This site poses a problem of mixed chemistry. The target, an acyl dehydratase from Halobacteria, presents strands and loops where acidic and basic side chains lie among valines, threonines and glycines. An antibody Fv must accommodate those charges while fitting closely against the uncharged surface between them.

Target sequence: MPPQEGDTHVVERSFSPETVRQFADLSGDDQPRHTEPDPDGRLLVHGLLTATLPTEVGGELGVLGRTFEFEFHRPVYTGQTVRCACVVEAVEETDDRYDLTVGVTCTRDGDVVMTGSVTGIVEG

Starting binder: VH: QVQLVQSGAEVKKPGASVKVSCRASGYTFYDHEMHWVRQAPGQGLEWMGWSHPKDGDTNYTQKFQGRVTLTTDTSINTAYMELSRLRPDDTAVYYCARRHSSPDMVNALDPWGQGTLVTVSS VL: QSVLTQPPSASGSPGQSVTISCTGTSNGFVYRYGLSWYQHHPGKAPKLMIYEVSKRLSGVPDRFSGSKSGNTASLTVSGLQAEDEADYYCNSLGRGLKYVFGGGTKLTVL

In silico complex, binder last:
Amino acid sequence: MPPQEGDTHVVERSFSPETVRQFADLSGDDQPRHTEPDPDGRLLVHGLLTATLPTEVGGELGVLGRTFEFEFHRPVYTGQTVRCACVVEAVEETDDRYDLTVGVTCTRDGDVVMTGSVTGIVEG
Amino acid sequence: QVQLVQSGAEVKKPGASVKVSCRASGYTFYDHEMHWVRQAPGQGLEWMGWSHPKDGDTNYTQKFQGRVTLTTDTSINTAYMELSRLRPDDTAVYYCARRHSSPDMVNALDPWGQGTLVTVSS
Amino acid sequence: QSVLTQPPSASGSPGQSVTISCTGTSNGFVYRYGLSWYQHHPGKAPKLMIYEVSKRLSGVPDRFSGSKSGNTASLTVSGLQAEDEADYYCNSLGRGLKYVFGGGTKLTVL
């Protein structure tokens, strides 16, 4: 279906310590905050791991991402649920594709942890 | 009912400081940002910043950075706005307003306090 | 220039519809998840009417509606009544979790 302005997609996820450790290995960001538990047994989730939630939405919609801009406002720890809302803010149609701008807002317990925008294309 | 009750009007001289209080009731104060917005005579609403009672985090508009301090006291469910080095153009009505923290309401300020007039004159 | 631009005034007769616009600049893009509208009668506190572009706060009459197309949001007041005479502000969540109000629109009921 063609993308339309106002289309909204929501993904919710919590990250396990195992997932965070795997991302630390993959990304090369293995600082102790991401690999060694705090007193409550939690690891700090990488900002870019949280940012995989909008990329999951992009994958489901067949969007080829071009630019990604994120701001990280508050920490996310393992076991916490992040709700990521992605809203199509602009659509420009050409003969064979749609150029999209997507607004991204992620919350944890009602507090905004990440905001951003993504531009990309969907073929027609 | 959810209420925000602000302290009374103030008259200050240039160079002084003012501290306006905002007492909250009827909701879980800890869980919601408190925002501060002002309106100078003949002008529109101007967002100043917010504070979060949960962790003491704050965010100020650039214009007020260095002059505004937003604090909260969770033991008495009260938020404070302190503005220093007052100028005559700081004369305004100052409002507190609660942000909803439901996941769907990231920009929803409700309710608002009744407003506090601060007059800065020599 | 502010991030959000509104016309300074609007007017209509009782029973008519009036639309108030709110347009972001290139650095003040209007996003649906961060856009709200407030009604402000002089001498009273502002009142939240609409959040997330088009969602009415409980208790707001359905004659108030919101929409967005491109970088412009709109508040429409249908069935205009005398009590609707007020200032109306759009507000957006911007970068760094900073909030920005539009300049406001004085709505006059003729």

Every effect described here is scored from a predicted structure, and neither structures nor outcomes have been confirmed by experiment. Numbering runs sequentially along each chain, and binder residues are marked heavy or light. Each round is compared with the baseline, the best design so far.

## Round 1

Q: What do heavy S102T/P103I and light F29Y do to predicted affinity?

A: They reduce it, so the baseline stays. Heavy I103 rests on target R83 as proline does, heavy T102 gives up serine's faint touch on target G110, and neither ring at light 29 makes steady contact. The cost may lie elsewhere: heavy V106 leaves target V112, and light K68 loses its salt bridge to target E89.

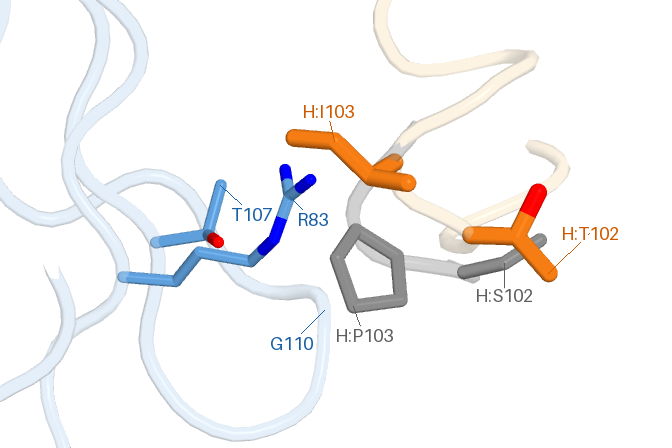
Heavy S102T/P103I near target R83, T107 and G110, with old side chains gray, new ones orange and target residues blue. Dashes in these pictures mark polar contacts in a single prediction; a bond that most other predictions lack is treated as absent in the text.

## Round 2

Q: Is light V30M/Y31I/R32F neutral for predicted binding?

A: No, it is beneficial and becomes the baseline. Light F32 and Y33 now make backbone hydrogen bonds to target E89, where light R32 only packed. Light I31 brushes a wider patch than tyrosine, including target V104 and T105, while position 30 still has no steady contact. The more hydrophobic CDR-L1 may sit better against the strands, though no single substitution can take the credit.

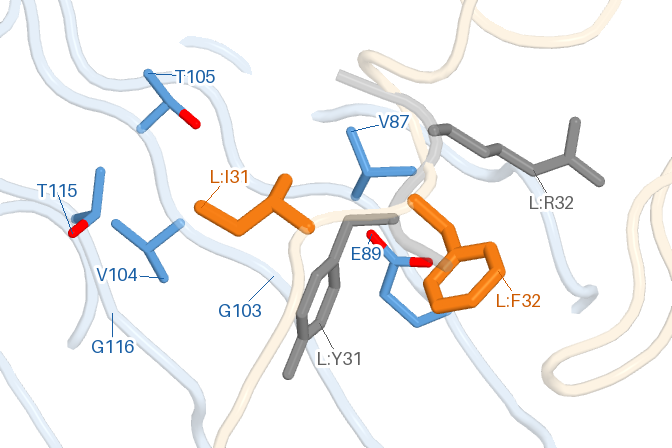
Light Y31I/R32F near target E89, V104 and T105.

## Round 3

Q: Does light F29T help or hurt modelled binding?

A: It hurts greatly and is dropped. In the new baseline, light F29 lies across target E69, E71 and T115 to S117. Threonine makes no steady contact, and light F32 and Y33 lose their backbone bonds to target E89. The large ring probably helps seat the whole loop.

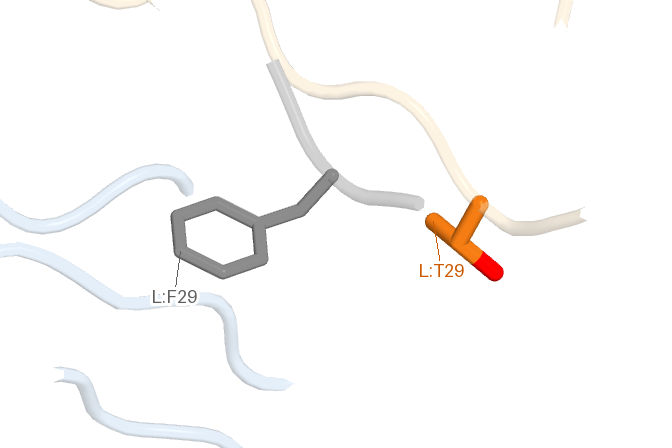
Light F29T, with the old binder laid onto the new pose and no target residue close enough to draw.

## Round 4

Q: How does light G28D affect predicted affinity?

A: It raises it and is carried forward. Neither residue contacts the target steadily, but light M30 now settles on target E69, E71 and T115 as light F29 leaves target E69. Replacing a flexible glycine may favor a different loop shape. The gain comes despite lost salt bridges from heavy D57 to target R74 and light R95 to target E71.

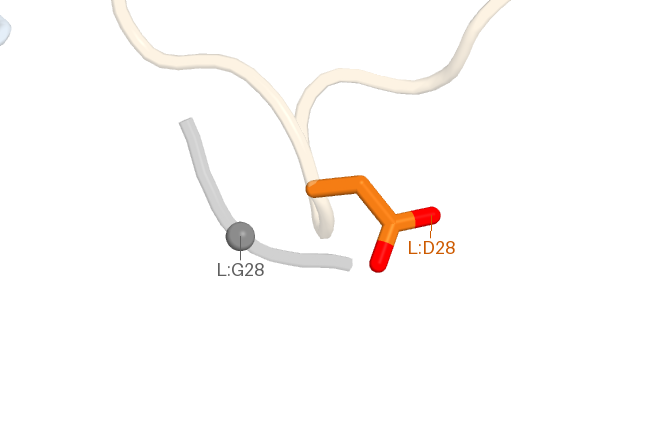
Light G28D, with no target residue near enough to be shown.

## Round 5

Q: Is pairing heavy D104E with light G34L a neutral change?

A: No, it improves predicted binding and becomes the baseline. Heavy D104 bridged to target R83 in the starting design but has since lost touch; glutamate, one carbon longer, restores the pair. Light L34 grazes target T105. Heavy D55 and D57 take over target R74 from heavy E33 and W50, and heavy V106 regains target V112. Extra reach is a plausible cause, but the two substitutions are not separated.

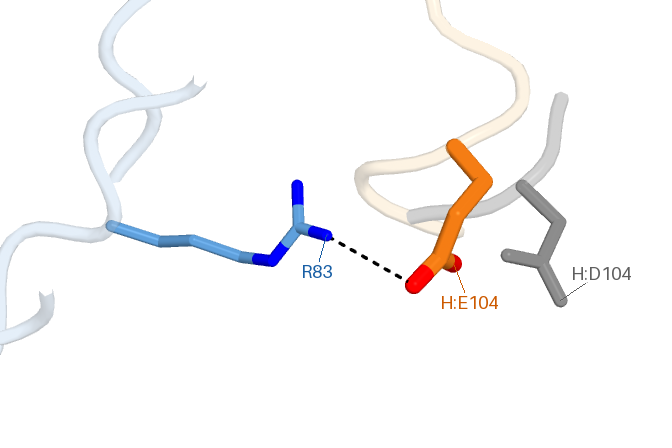
Heavy D104E beside target R83.

## Round 6

Q: Do heavy P103Y and light I31V/Y33G help or hurt?

A: They hurt predicted binding and are rejected. Heavy Y103 stays on target R83, but the shorter light V31 releases target V104 and T115. Light G33 keeps a backbone bond to target E89 while giving up tyrosine's packing on target E5, G6, V87 and E89 and its hydrogen bond to G6. Both light substitutions likely leave surface uncovered.

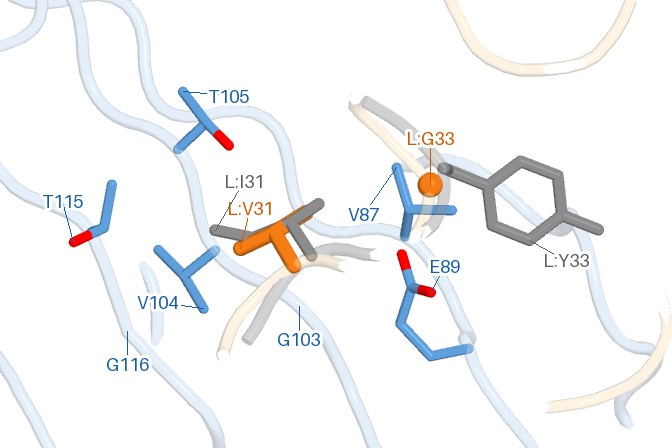
Light I31V/Y33G near target V87, E89, G103, V104 and T115.

## Round 7

Q: What happens to predicted affinity with heavy H52D/P103Y and light F32K?

A: It falls sharply, and the baseline stands. The complex cannot be placed reliably, so new contacts are unknown. Heavy H52 normally hydrogen-bonds to target D111, and an aspartate there could repel it, though the other substitutions may share the blame.

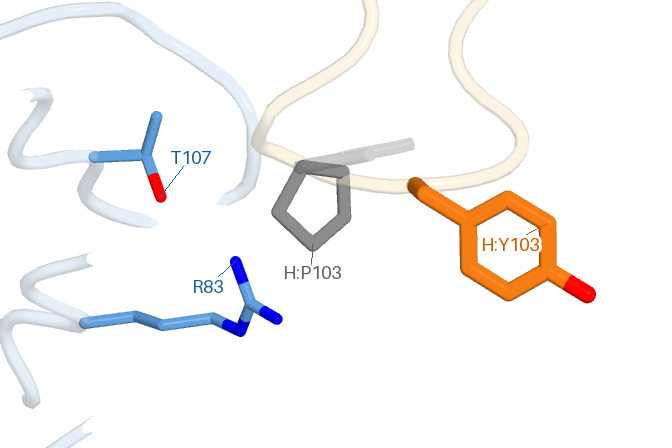
Heavy P103Y near target R83 and T107, with the variant laid onto the earlier design's pose.

## Round 8

Q: Is heavy D55G with light L97F neutral in the model?

A: No, it is strongly detrimental to predicted binding and is discarded. Heavy G55 cannot keep the salt bridge to target R74, although heavy E33 steps in, and heavy K54 loses target D111. Light F97 touches target H73 and V112 just as leucine does, so the disrupted CDR-H2 charge pairs are the likelier explanation.

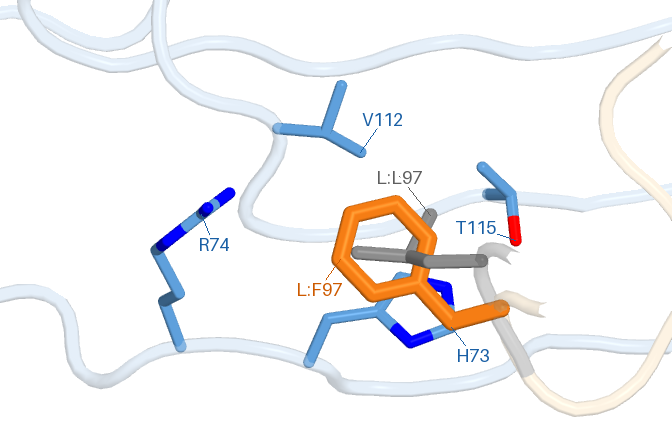
Light L97F near target H73, R74, V112 and T115.

## Round 9

Q: Does heavy E104W/V106Y help or hurt predicted binding?

A: It hurts badly and is not kept. Tryptophan forfeits the salt bridge to target R83 and finds no steady partner. Heavy Y106 trades valine's contact with target V112 for packing on target T107 and a hydrogen bond to R83. Heavy R99 also loses its salt bridge to target D111, suggesting that the bulky rings displace CDR-H3.

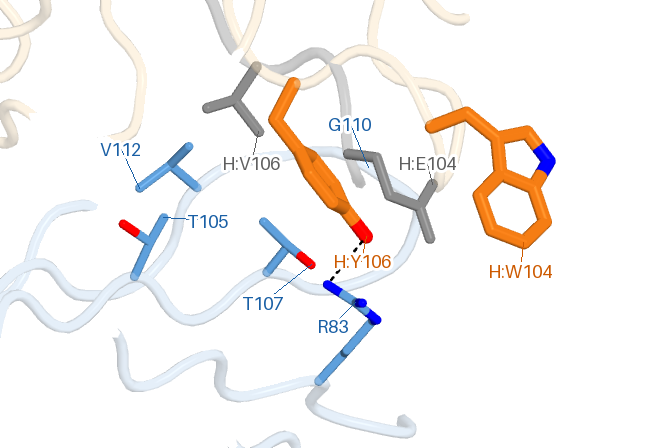
Heavy E104W/V106Y near target R83, T107 and V112.

## Round 10

Q: What do heavy S101G and light F32I do to computed affinity?

A: They lower it, leaving the baseline unchanged. Heavy 101 barely meets the target either way, and light I32 preserves the backbone bond to target E89. Meanwhile heavy V106 slips from target V112 to T107, and light Y33 leaves target E5, so the harm may be indirect.

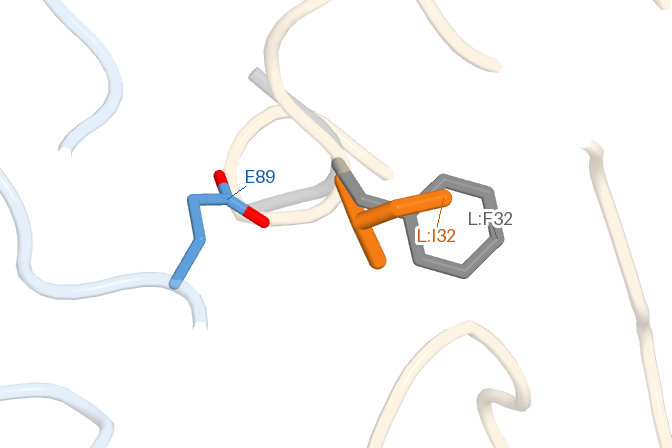
Light F32I beside target E89.

## Round 11

Q: Is heavy P103Y neutral by itself?

A: No, it weakens predicted binding and is set aside. Tyrosine still lies on target R83, but heavy V106 loses target V112, and light F29 replaces light M30 on target E69 and E71. The ring may nudge the fit, and could account for part of the losses in rounds 6 and 7.

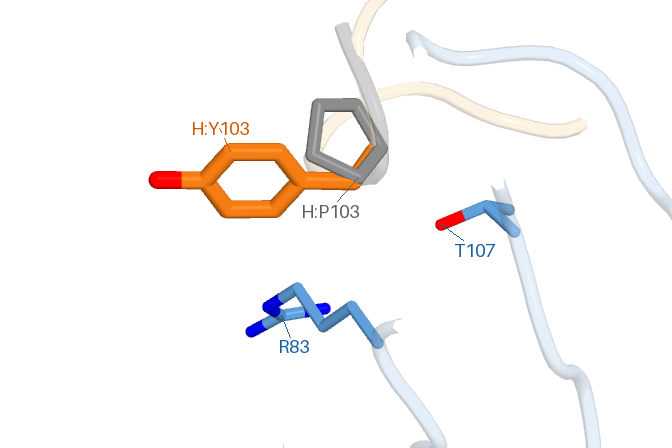
Heavy P103Y next to target R83 and T107.

## Round 12

Q: Does light Y33L/R95N/L97I help or hurt?

A: It greatly weakens predicted binding and is dropped. No dependable bound structure emerges. Leucine lacks the hydroxyl of light Y33, asparagine lacks the charge that pairs light R95 with target E69, and isoleucine reshapes the side chain facing target H73 and V112. Any of these could matter.

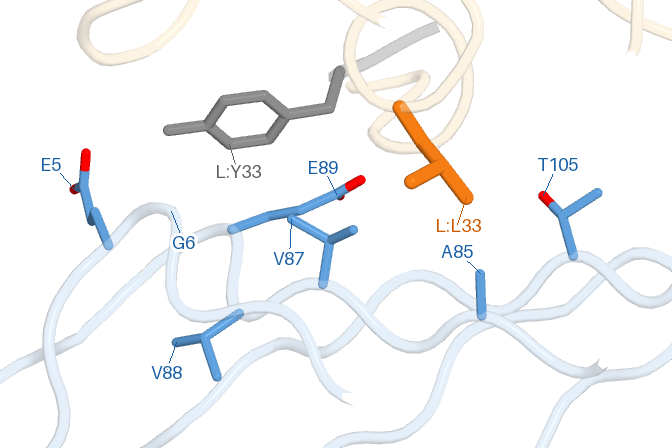
Light Y33L near target E5, G6, V87 and E89.

## Round 13

Q: How does predicted affinity respond to heavy H52L/R99Y/V106G?

A: It drops steeply, so the baseline holds. Heavy L52 cannot hydrogen-bond to target D111, heavy Y99 loses arginine's bonds to target D111 and the G110 backbone, and heavy G106 vacates target V112. The binder shifts, plausibly because its hold on this target loop is gone.

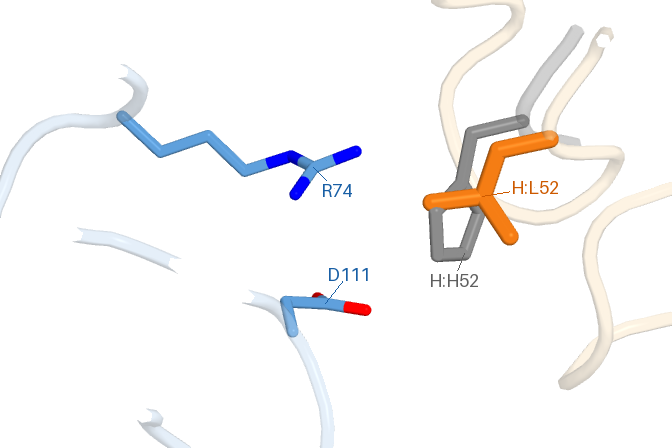
Heavy H52L near target R74 and D111.

## Round 14

Q: Is heavy P103L with light Y33R/G96K a neutral change?

A: No, predicted binding is far weaker, and the set is rejected. Heavy L103 spreads from target R83 onto V10, A85, T105 and T107, and light K96 keeps the backbone bond to target E71. Light R33, however, only packs on target E89, forming no salt bridge and losing tyrosine's other contacts. An opposite charge appears to be a poor replacement for that ring.

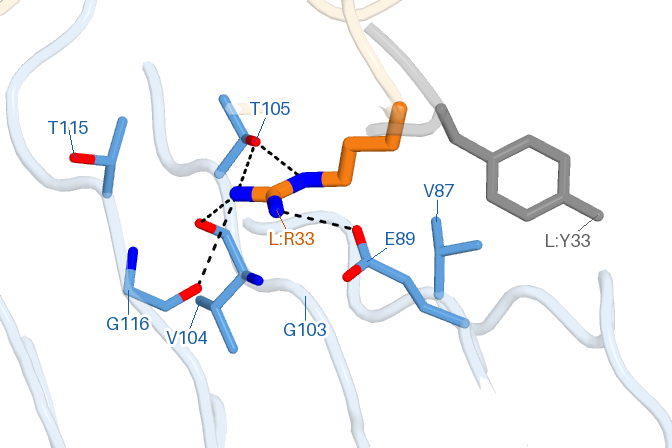
Light Y33R near target V87, E89 and T105.

## Round 15

Q: Does heavy P103L alone help or hurt modelled binding?

A: Neither, and proline stays. Leucine packs on target R83 much as proline does, while light M30 loses target T115. This points to the light substitutions as the likelier source of the loss in round 14.

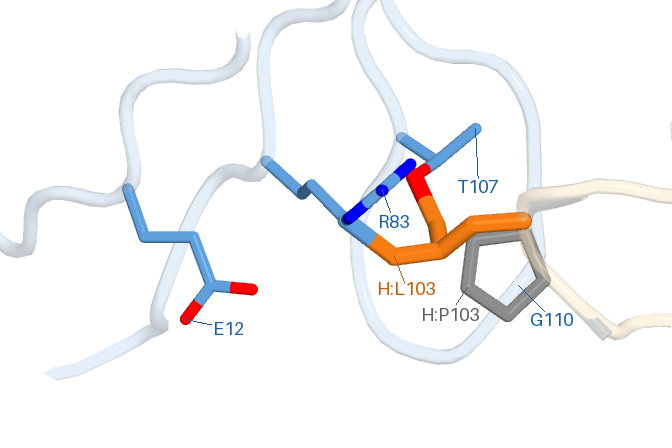
Heavy P103L near target E12, R83, T107 and G110.

## Round 16

Q: What does light F32Y do to predicted affinity?

A: It reduces it, and phenylalanine is retained. Both residues make the same backbone bond to target E89, so the contacts do not explain the hydroxyl's cost.

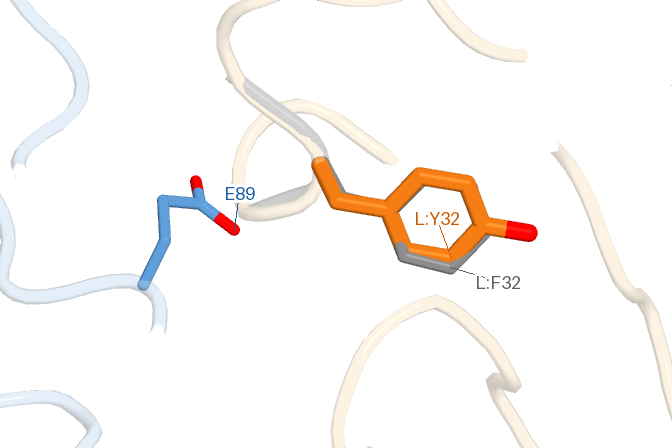
Light F32Y beside target E89.

## What this target wants

The best design is the round 5 baseline, combining heavy D104E with light G28D/V30M/Y31I/R32F/G34L. Its interface is modelled with confidence, and its predicted binding is far better than at the start.

Final binder: VH: QVQLVQSGAEVKKPGASVKVSCRASGYTFYDHEMHWVRQAPGQGLEWMGWSHPKDGDTNYTQKFQGRVTLTTDTSINTAYMELSRLRPDDTAVYYCARRHSSPEMVNALDPWGQGTLVTVSS VL: QSVLTQPPSASGSPGQSVTISCTGTSNDFMIFYLLSWYQHHPGKAPKLMIYEVSKRLSGVPDRFSGSKSGNTASLTVSGLQAEDEADYYCNSLGRGLKYVFGGGTKLTVL

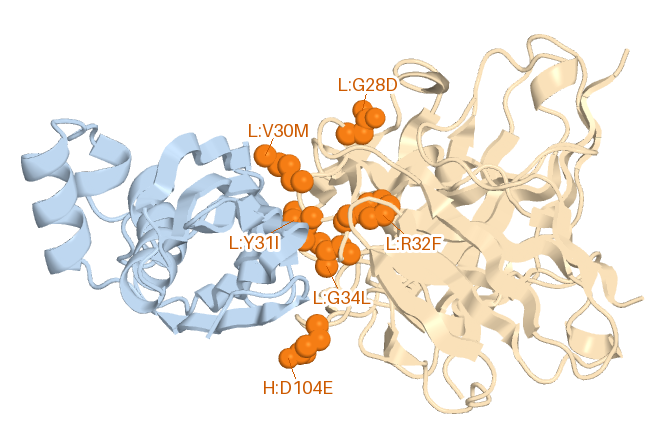
The whole final complex, with the target pale blue, the binder pale orange and side chains that differ from the start as orange spheres.

On the heavy chain, the predictions favor complementary polar groups: H52, K54 and R99 for target D111, acidic D55 and D57 for target R74, and the long acid E104 for target R83. Compact V106 suits target V112, and heavy 103 accepts proline or leucine.

On the light chain, they favor hydrophobic M30 and I31 across the strands around target T115, phenylalanine at 32, and tyrosine at 33 reaching from target E89 to G6. Aspartate at 28 seems to help indirectly. Light K68 and R95 supply positive charge for target E5, E89 and E69, while light L97 covers target H73 and V112.

The predictions argue against tyrosine at heavy 103 or light 32, and against shrinking light F29 to threonine. With less certainty, because these changes come in groups, they also discourage replacing light Y33, crowding heavy 104 and 106 with aromatic rings, and removing the partners of target R74 and D111.